# A nanobody against an Hpt domain-containing protein

The target is an Hpt domain-containing protein from Oligoflexales.

Target sequence: MLIEVDKELEDVFPVYIRNRQEDLMNLEISLERKDFDVLKQIGHKVAGNAAGYGLQDLGKFAKDLESSAADKKLDECQKLVVQMKDYIKGLELKFV

Starting nanobody, numbered sequentially along the chain: EVQLVESGGGLVQAGGSLRLSCVASGITISGRIMAWYRQPPGNERDWVATIVGGATAEADSVKGRFTVSRDNAKNTLYLQMNSLEPEDTATYYCWDLRTDIWGQGTLVTVSS

Co-folded model of the target and the binder:
């Protein structure tokens, strides 16, 4: 889906996306290690910042990841990390 | 079939410059989120730079020395590397976020 983003955010989007790719790598490592503290921390961070970049659905997935990690629901965490990864891969951005 | 083909690597002395090219086929690079990574010998792949729309970001270790650009008419992503150091020795890969496809890499060797 095409996401319309404020043009004033264009200059910071490359760093934002790079940081989310690093977060996805760390989420995948943390799933393998069953490290719920890291899953929760990354979920909290992304939930707090994604809406400001126009990525509301990413923020929702991250909020659910934070909650599922707090409850130690590994299968749910795994599904949510896949959803976050697929969301980012499918981004089509228009800076308006 | 989507392909990314890097070229322009080679042997260069410290302080020198190289321009790497990544020619894409099967996709149109205009407006895509794309990046350069590098893998030093015996080490993990490291992020070098990302381009989103008309904006770029570079790793701190290359900031001010490396520049990412694209030529939409040639469907090609570039990495201009200036003031090269031996620590820049690596295989350089271009990457497309949407397809998660990597090129085969081009080797850059910087001698002192």
């Amino acid at each position: 889906m095409l996401i319309e983003v404020d043009k004033e955010l264009e200059d910071v989007f490359p760093v934002y996306i790079r940081n989310r790719q690093e977060d996805l790598m760390n989420l995948e490592i943390s799933l393998e290690r069953k490290d719920f503290d890291v899953l929760k921390q990354i979920g909290h961070k992304v939930a707090g910042n994604a809406a400001g970049y126009g990525l509301q659905d990413l923020g929702k997935f991250a909020k659910d990841l934070e909650s599922s990690a707090a409850d130690k629901k590994l299968d749910e965490c795994q599904k949510l990390v896949v959803q976050m990864k697929d969301y980012i891969k499918g981004l089509e951005l228009k800076f308006v | 079939e989507v392909q990314l083909v890097e070229s322009g690597g080679g042997l260069v002395q410290a302080g020198g410059s190289l321009r790497l090219s990544c020619v894409a086929s099967g996709i149109t690079i205009s407006g895509r989120i794309m990046a350069w990574y590098r893998q030093p010998p015996g080490n993990e792949r490291d992020w070098v730079a990302t381009i989103v729309g008309g904006a770029t970001a570079e790793a701190d270790s290359v900031k001010g020395r490396f520049t990412v650009s694209r030529d939409n008419a040639k469907n090609t992503l570039y990495l201009q590397m200036n003031s090269l150091e031996p620590e820049d020795t690596a295989t350089y890969y271009c990457w497309d976020l949407r397809t998660d496809i990597w090129g085969q890499g081009t080797l850059v060797t910087v001698s002192s």

Every structure here, and every effect on binding, is a computer prediction rather than a measurement.

## CDR1 and CDR2 at the target's helical face

Ile33 in the binder's CDR1 rests against the target's Ile17, so what happens when I33L swaps it for its isomer? Predicted affinity is far lower than for the starting design, which remains the reference. The variant has no reliably modelled position on the target. Both side chains are hydrophobic, but isoleucine branches closer to the backbone, and that shape may matter here.

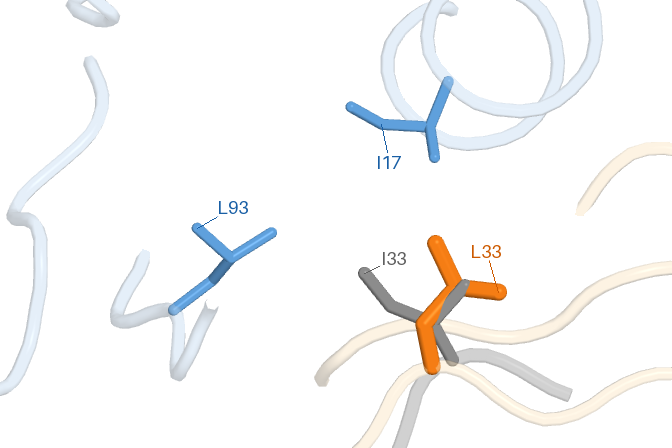
I33L near target Ile17 and Leu93, with the old side chain in gray, the new one in orange and target residues in blue. In every panel, a dashed line is a polar contact in that particular model; the discussion ignores those that don't recur across predictions.

In CDR2, Ala57 lies against the target's Pro14 and Val15; what does the larger threonine of A57T do there? It lowers predicted affinity and is not kept. Thr57 touches the same residues, and the binder's Gly31 and Ile33 gain contacts with target Leu93 and Leu91. However, binder Thr50 loses Pro14 and Trp95 loses Gln21, so the extra bulk may be nudging the nanobody out of place.

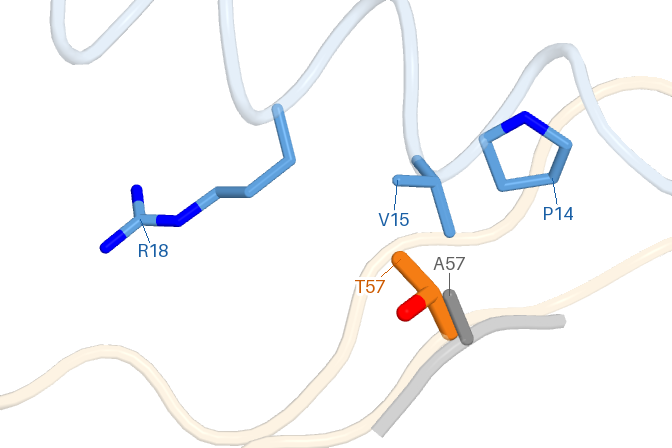
A57T beside target Pro14, Val15 and Arg18.

The backbone of CDR2's Gly54 hydrogen-bonds to target Glu10. How does G54S, which adds a small polar side chain, compare? Predicted affinity is about the same, and the reference stands. Ser54 keeps the backbone bond and adds its own to Glu10, while binder Arg98 bonds to the backbone of target Leu91. Such bonds may gain little over those the same groups make with water.

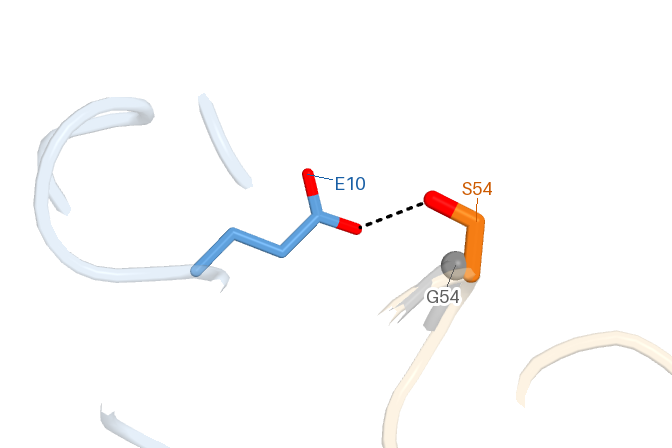
G54S next to target Glu10.

What if I33L is combined with G53L and G54A, replacing the residue against target Ile17, a CDR2 glycine that grazes Glu10, and the glycine bonded to Glu10? This variant has much lower predicted affinity and is dropped. Leu33 still meets Ile17, Leu53 reaches target Leu93 and Phe95, and binder Arg98 bonds to the Leu91 backbone. But Ala54 holds no stable contact, and binder Val52 loses Phe13 and Phe95. I33L alone could account for the decline, leaving the other replacements hard to judge.

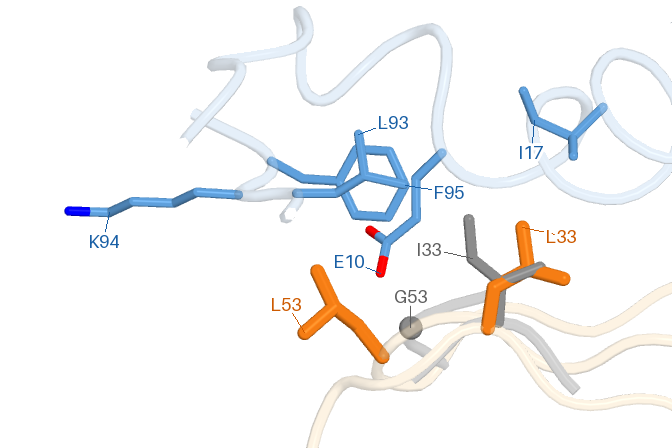
G53L and I33L with target Glu10, Ile17, Leu93, Lys94 and Phe95.

## CDR3 and the CDR2 contacts

Gly53 only brushes target Glu10, and Asp100 in CDR3 only brushes Lys89. What comes of enlarging both, with G53Q and D100W? Predicted affinity is higher, and this variant becomes the reference. Gln53 hydrogen-bonds to the backbone of target Leu93 and lies against Phe95, both strand residues, although binder Gly54 gives up its bond to Glu10. Trp100 settles against Leu24, Lys85 and Lys89, where its broad ring can cover the leucine and the hydrocarbon stems of the lysines. Either replacement, or both, could supply the gain.

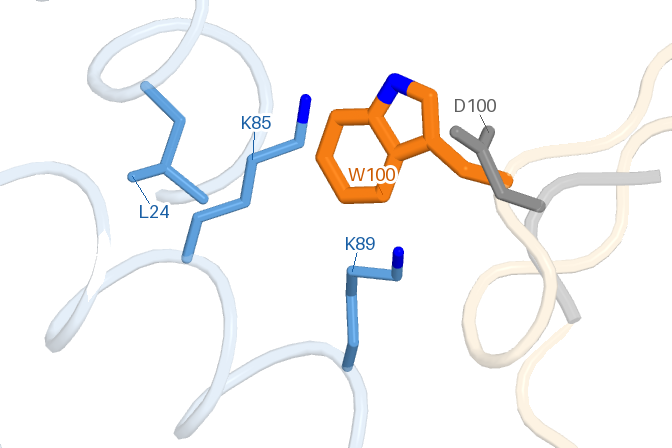
D100W among target Leu24, Lys85 and Lys89.

CDR2's Ala55 touches target Glu10 and Pro14, CDR3's Leu97 touches Gln21 and Ile88, and Trp100 covers Leu24, Lys85 and Lys89. How do A55G, L97Q and W100D fare together? Predicted affinity falls far below the reference, so none is carried forward. The model cannot place the variant with confidence. Nonpolar surface is removed at each site, but this result cannot tell us which loss matters.

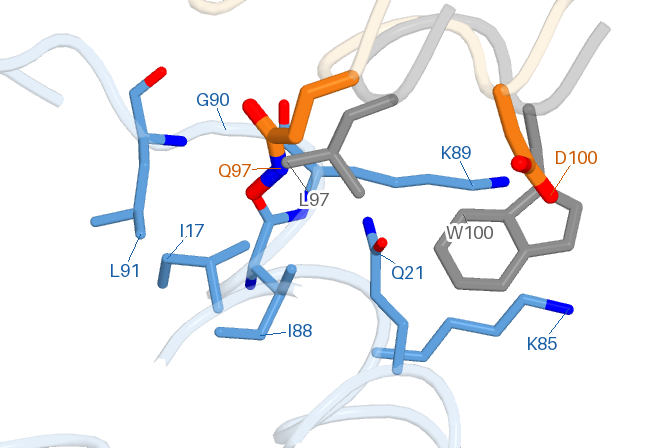
L97Q and W100D, with target residues including Gln21, Lys85, Ile88 and Lys89.

Arg98 in CDR3 forms a salt bridge with target Glu92. What follows when R98T is joined by A57V, facing Pro14 and Val15, and W100D, facing Leu24 and the lysines? The outcome is far lower predicted affinity and no dependable binding arrangement, so the reference is unchanged. Loss of the tryptophan, shared with the previous variant, is one suspect. Crowding at position 57 is another, and the removal of arginine is not tested separately here.

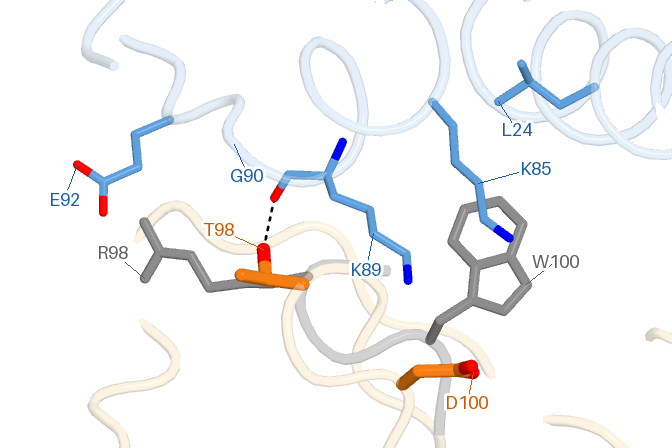
W100D and R98T, with target residues including Leu24, Lys85, Lys89 and Glu92.

Leu97 sits between the target's polar Gln21 and nonpolar Ile88. What does L97D do by putting a negative charge there? Predicted affinity drops steeply, and leucine stays. Asp97 touches and hydrogen-bonds to Gln21, but the Ile88 contact disappears and the nanobody shifts on the target. A carboxylate is costly to draw out of water, and its bond to Gln21 probably does not repay that cost.

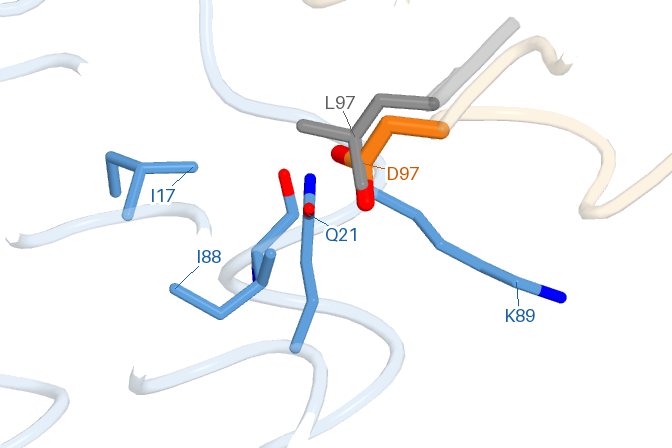
L97D with target Ile17, Gln21, Ile88 and Lys89.

## Around target Pro14, Gln21 and Glu92

Thr50 in CDR2 leans on target Pro14, so what is the effect of T50V, which exchanges its hydroxyl for a methyl group? The variant has lower predicted affinity and is set aside. Val50 still touches Pro14, but binder Ala57 loses Val15. The hydroxyl may help position this part of CDR2, though the contacts do not show how.

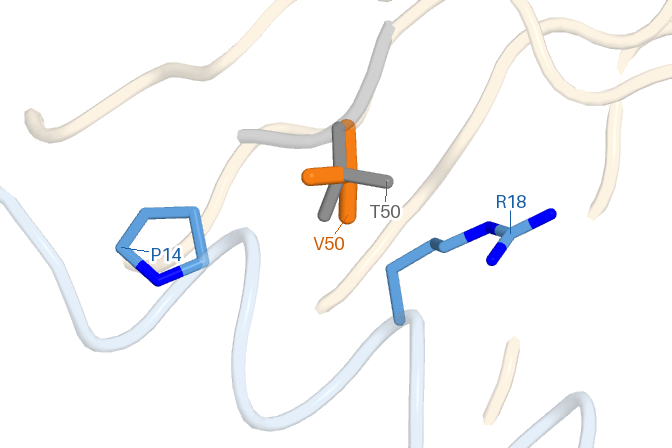
T50V near target Pro14 and Arg18.

Return to Leu97, between target Gln21 and Ile88: what does L97Q do on its own? It gives higher predicted affinity, and the reference now carries Gln97. Glutamine keeps contact with both residues and adds hydrogen bonds to Gln21 and the backbone of Ile88. Unlike aspartate, its amide is uncharged and can donate a bond to a backbone carbonyl, which may explain their different outcomes. The earlier decline with A55G, L97Q and W100D therefore probably came from the other replacements.

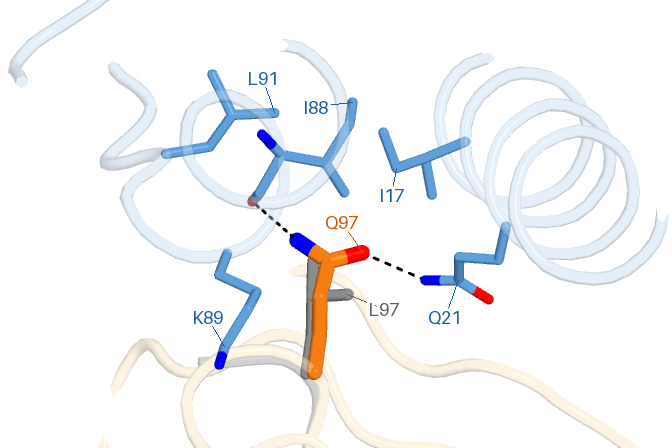
L97Q with target Ile17, Gln21, Ile88, Lys89 and Leu91.

What about A57E, which puts a long acidic side chain where alanine meets target Pro14 and Val15? Predicted affinity is much lower, the placement becomes uncertain, and Ala57 is retained. Glutamate brings bulk and charge to a nonpolar patch, and either could interfere with a close fit.

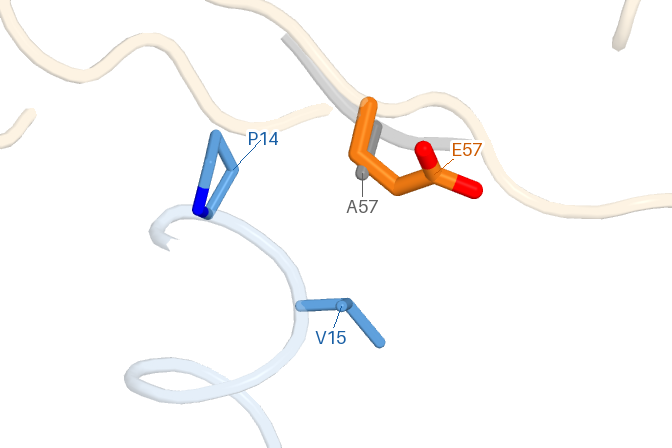
A57E facing target Pro14 and Val15.

R98K keeps the positive charge of the arginine paired with target Glu92 but changes its shape. What is the result? Predicted affinity hardly moves, and the reference keeps arginine. Lys98 makes no salt bridge and only skims Lys89. The bridge thus seems to contribute little, perhaps because water competes well for both charges.

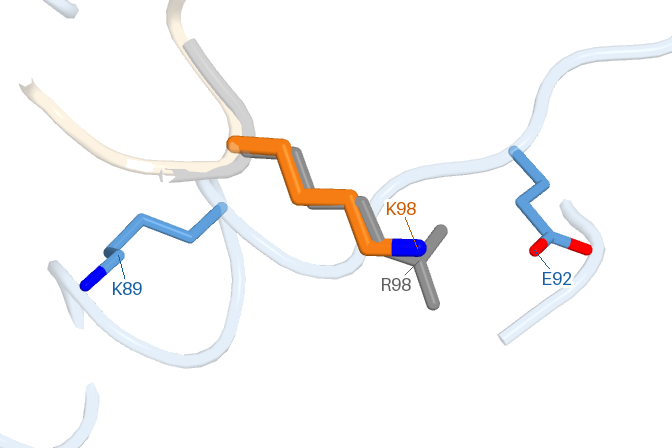
R98K near target Lys89 and Glu92.

Gln53 bonds to the target's Leu93 backbone and touches Phe95, Ala57 meets Pro14 and Val15, and Gln97 bonds to Gln21 and the Ile88 backbone. How does the more hydrophobic combination Q53L, A57V and Q97F compare? Its predicted affinity is far lower, with no trustworthy model of the complex, and it is discarded. Neither leucine nor phenylalanine can make the glutamines' side-chain hydrogen bonds, and valine enlarges position 57. Any of these could contribute.

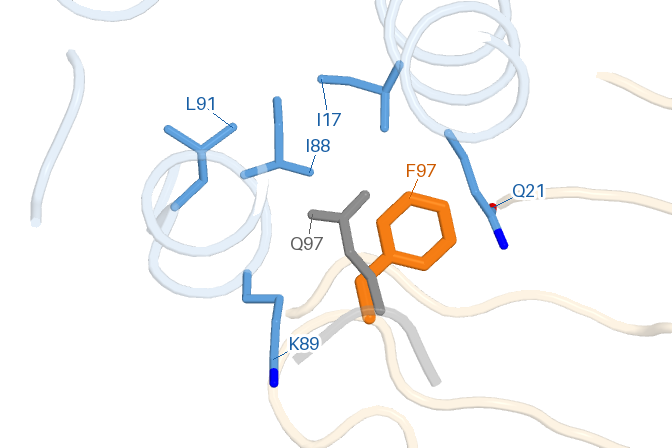
Q97F with target Ile17, Gln21, Ile88, Lys89 and Leu91.

What happens when I33T replaces the isoleucine against target Ile17 while R98P replaces the arginine paired with Glu92? A large fall in predicted affinity leaves the reference in place. Thr33 makes only glancing contact with Ile17 and Gln21, as does Pro98 with Lys89. Since the salt bridge appears dispensable, the likelier causes are the smaller, more polar residue at 33 or proline's constraint on the CDR3 backbone.

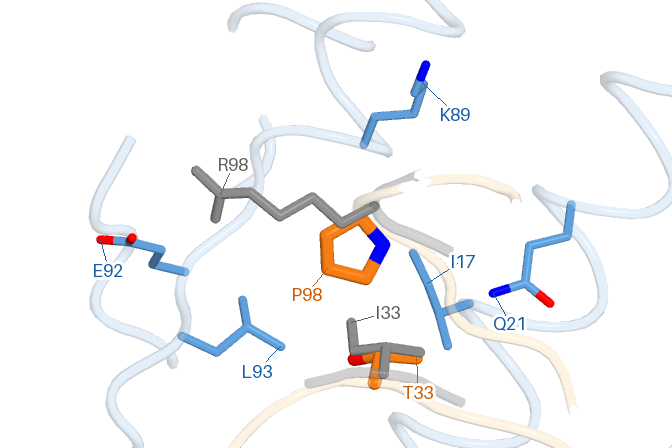
I33T and R98P with target Ile17, Gln21, Lys89, Glu92 and Leu93.

Thr50 rests on target Pro14, whereas Thr56, also in CDR2, scarcely reaches it. What do T50S and T56L do together? They lower predicted affinity sharply, and both threonines stay. Ser50 leaves Pro14 and only grazes Arg18, Leu56 remains at the fringe of Pro14, and binder Ile33 picks up Leu93. Read alongside T50V, this suggests that position 50 uses both threonine's methyl and its hydroxyl, although Leu56 may share the blame.

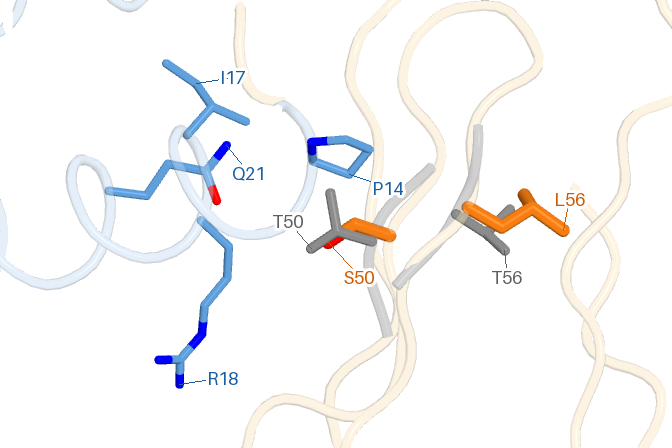
T50S and T56L with target Pro14, Ile17, Arg18 and Gln21.

Alanine offers target Pro14 and Val15 only a methyl group, so how does the aromatic ring of A57F compare? Predicted affinity is far lower, and the replacement is rejected. The model finds no convincing way to seat the variant. Polar, charged and now hydrophobic replacements have all reduced predicted affinity here, which points to size as their shared problem.

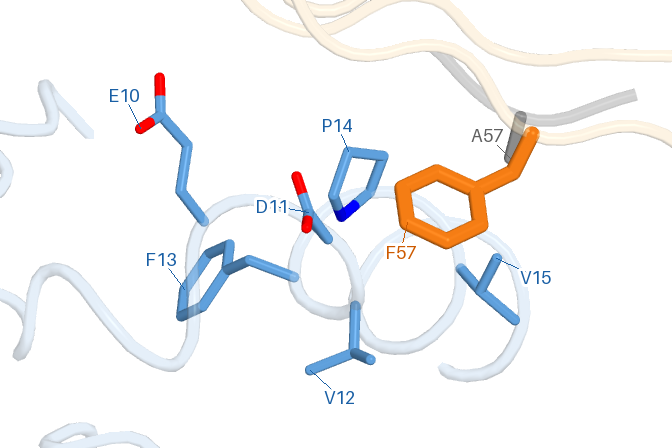
A57F beside target residues Glu10 through Val15.

Gly54 now has no stable target contact, Gln97 bonds to target Gln21 and the Ile88 backbone, and Arg98 pairs with Glu92. What do G54K, Q97N and R98K do in combination? Predicted affinity is higher, and all three enter the reference. Asn97 keeps the hydrogen bonds with a shorter side chain, though it no longer lies as closely against those residues, and binder Ile33 gains target Leu91. Lys54 makes no lasting contact, and Lys98 only brushes Lys89 and Glu92. A shorter amide might let the nanobody sit closer, but the contacts do not clearly explain the gain or assign it to one replacement.

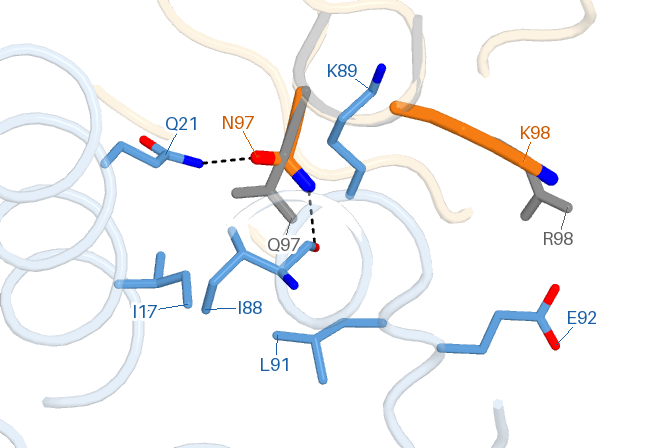
Q97N and R98K, with target residues including Gln21, Ile88, Leu91 and Glu92.

## The assembled interface

That variant is the best overall, with a confidently modelled interface and far higher predicted affinity than the starting nanobody. Relative to the start, it carries G53Q, G54K, L97N, R98K and D100W.

Final sequence: EVQLVESGGGLVQAGGSLRLSCVASGITISGRIMAWYRQPPGNERDWVATIVQKATAEADSVKGRFTVSRDNAKNTLYLQMNSLEPEDTATYYCWDNKTWIWGQGTLVTVSS

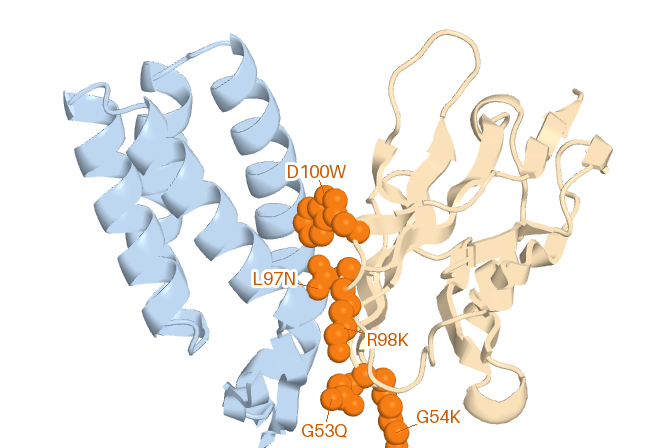
The final complex, with the target in pale blue, the binder in pale orange and side chains that differ from the start as orange spheres.

So what does this target want from a binder? Along its helical face, the predictions favor a close fit: isoleucine at binder position 33 against target Ile17, threonine at 50 against Pro14, and a small alanine at 57 against Pro14 and Val15. The binder's Trp47, Val52 and Trp95 also line the interface, touching Arg18, Pro14 and Gln21 respectively, but their replacement is untested.

At binder position 97, the predictions favor a neutral amide that can hydrogen-bond to target Gln21 and the Ile88 backbone. They also favor, as a pair, glutamine at 53 against the target strand at Leu93 and Phe95, and tryptophan at 100 over Leu24, Met25 and the neighbouring lysines. Positions 54 and 98 look more tolerant, and neither a bond from 54 to Glu10 nor a salt bridge to Glu92 appears necessary.

The predictions argue against enlarging Ala57, placing a negative charge at 97, or assuming that a similar side chain can stand in for Ile33 or Thr50.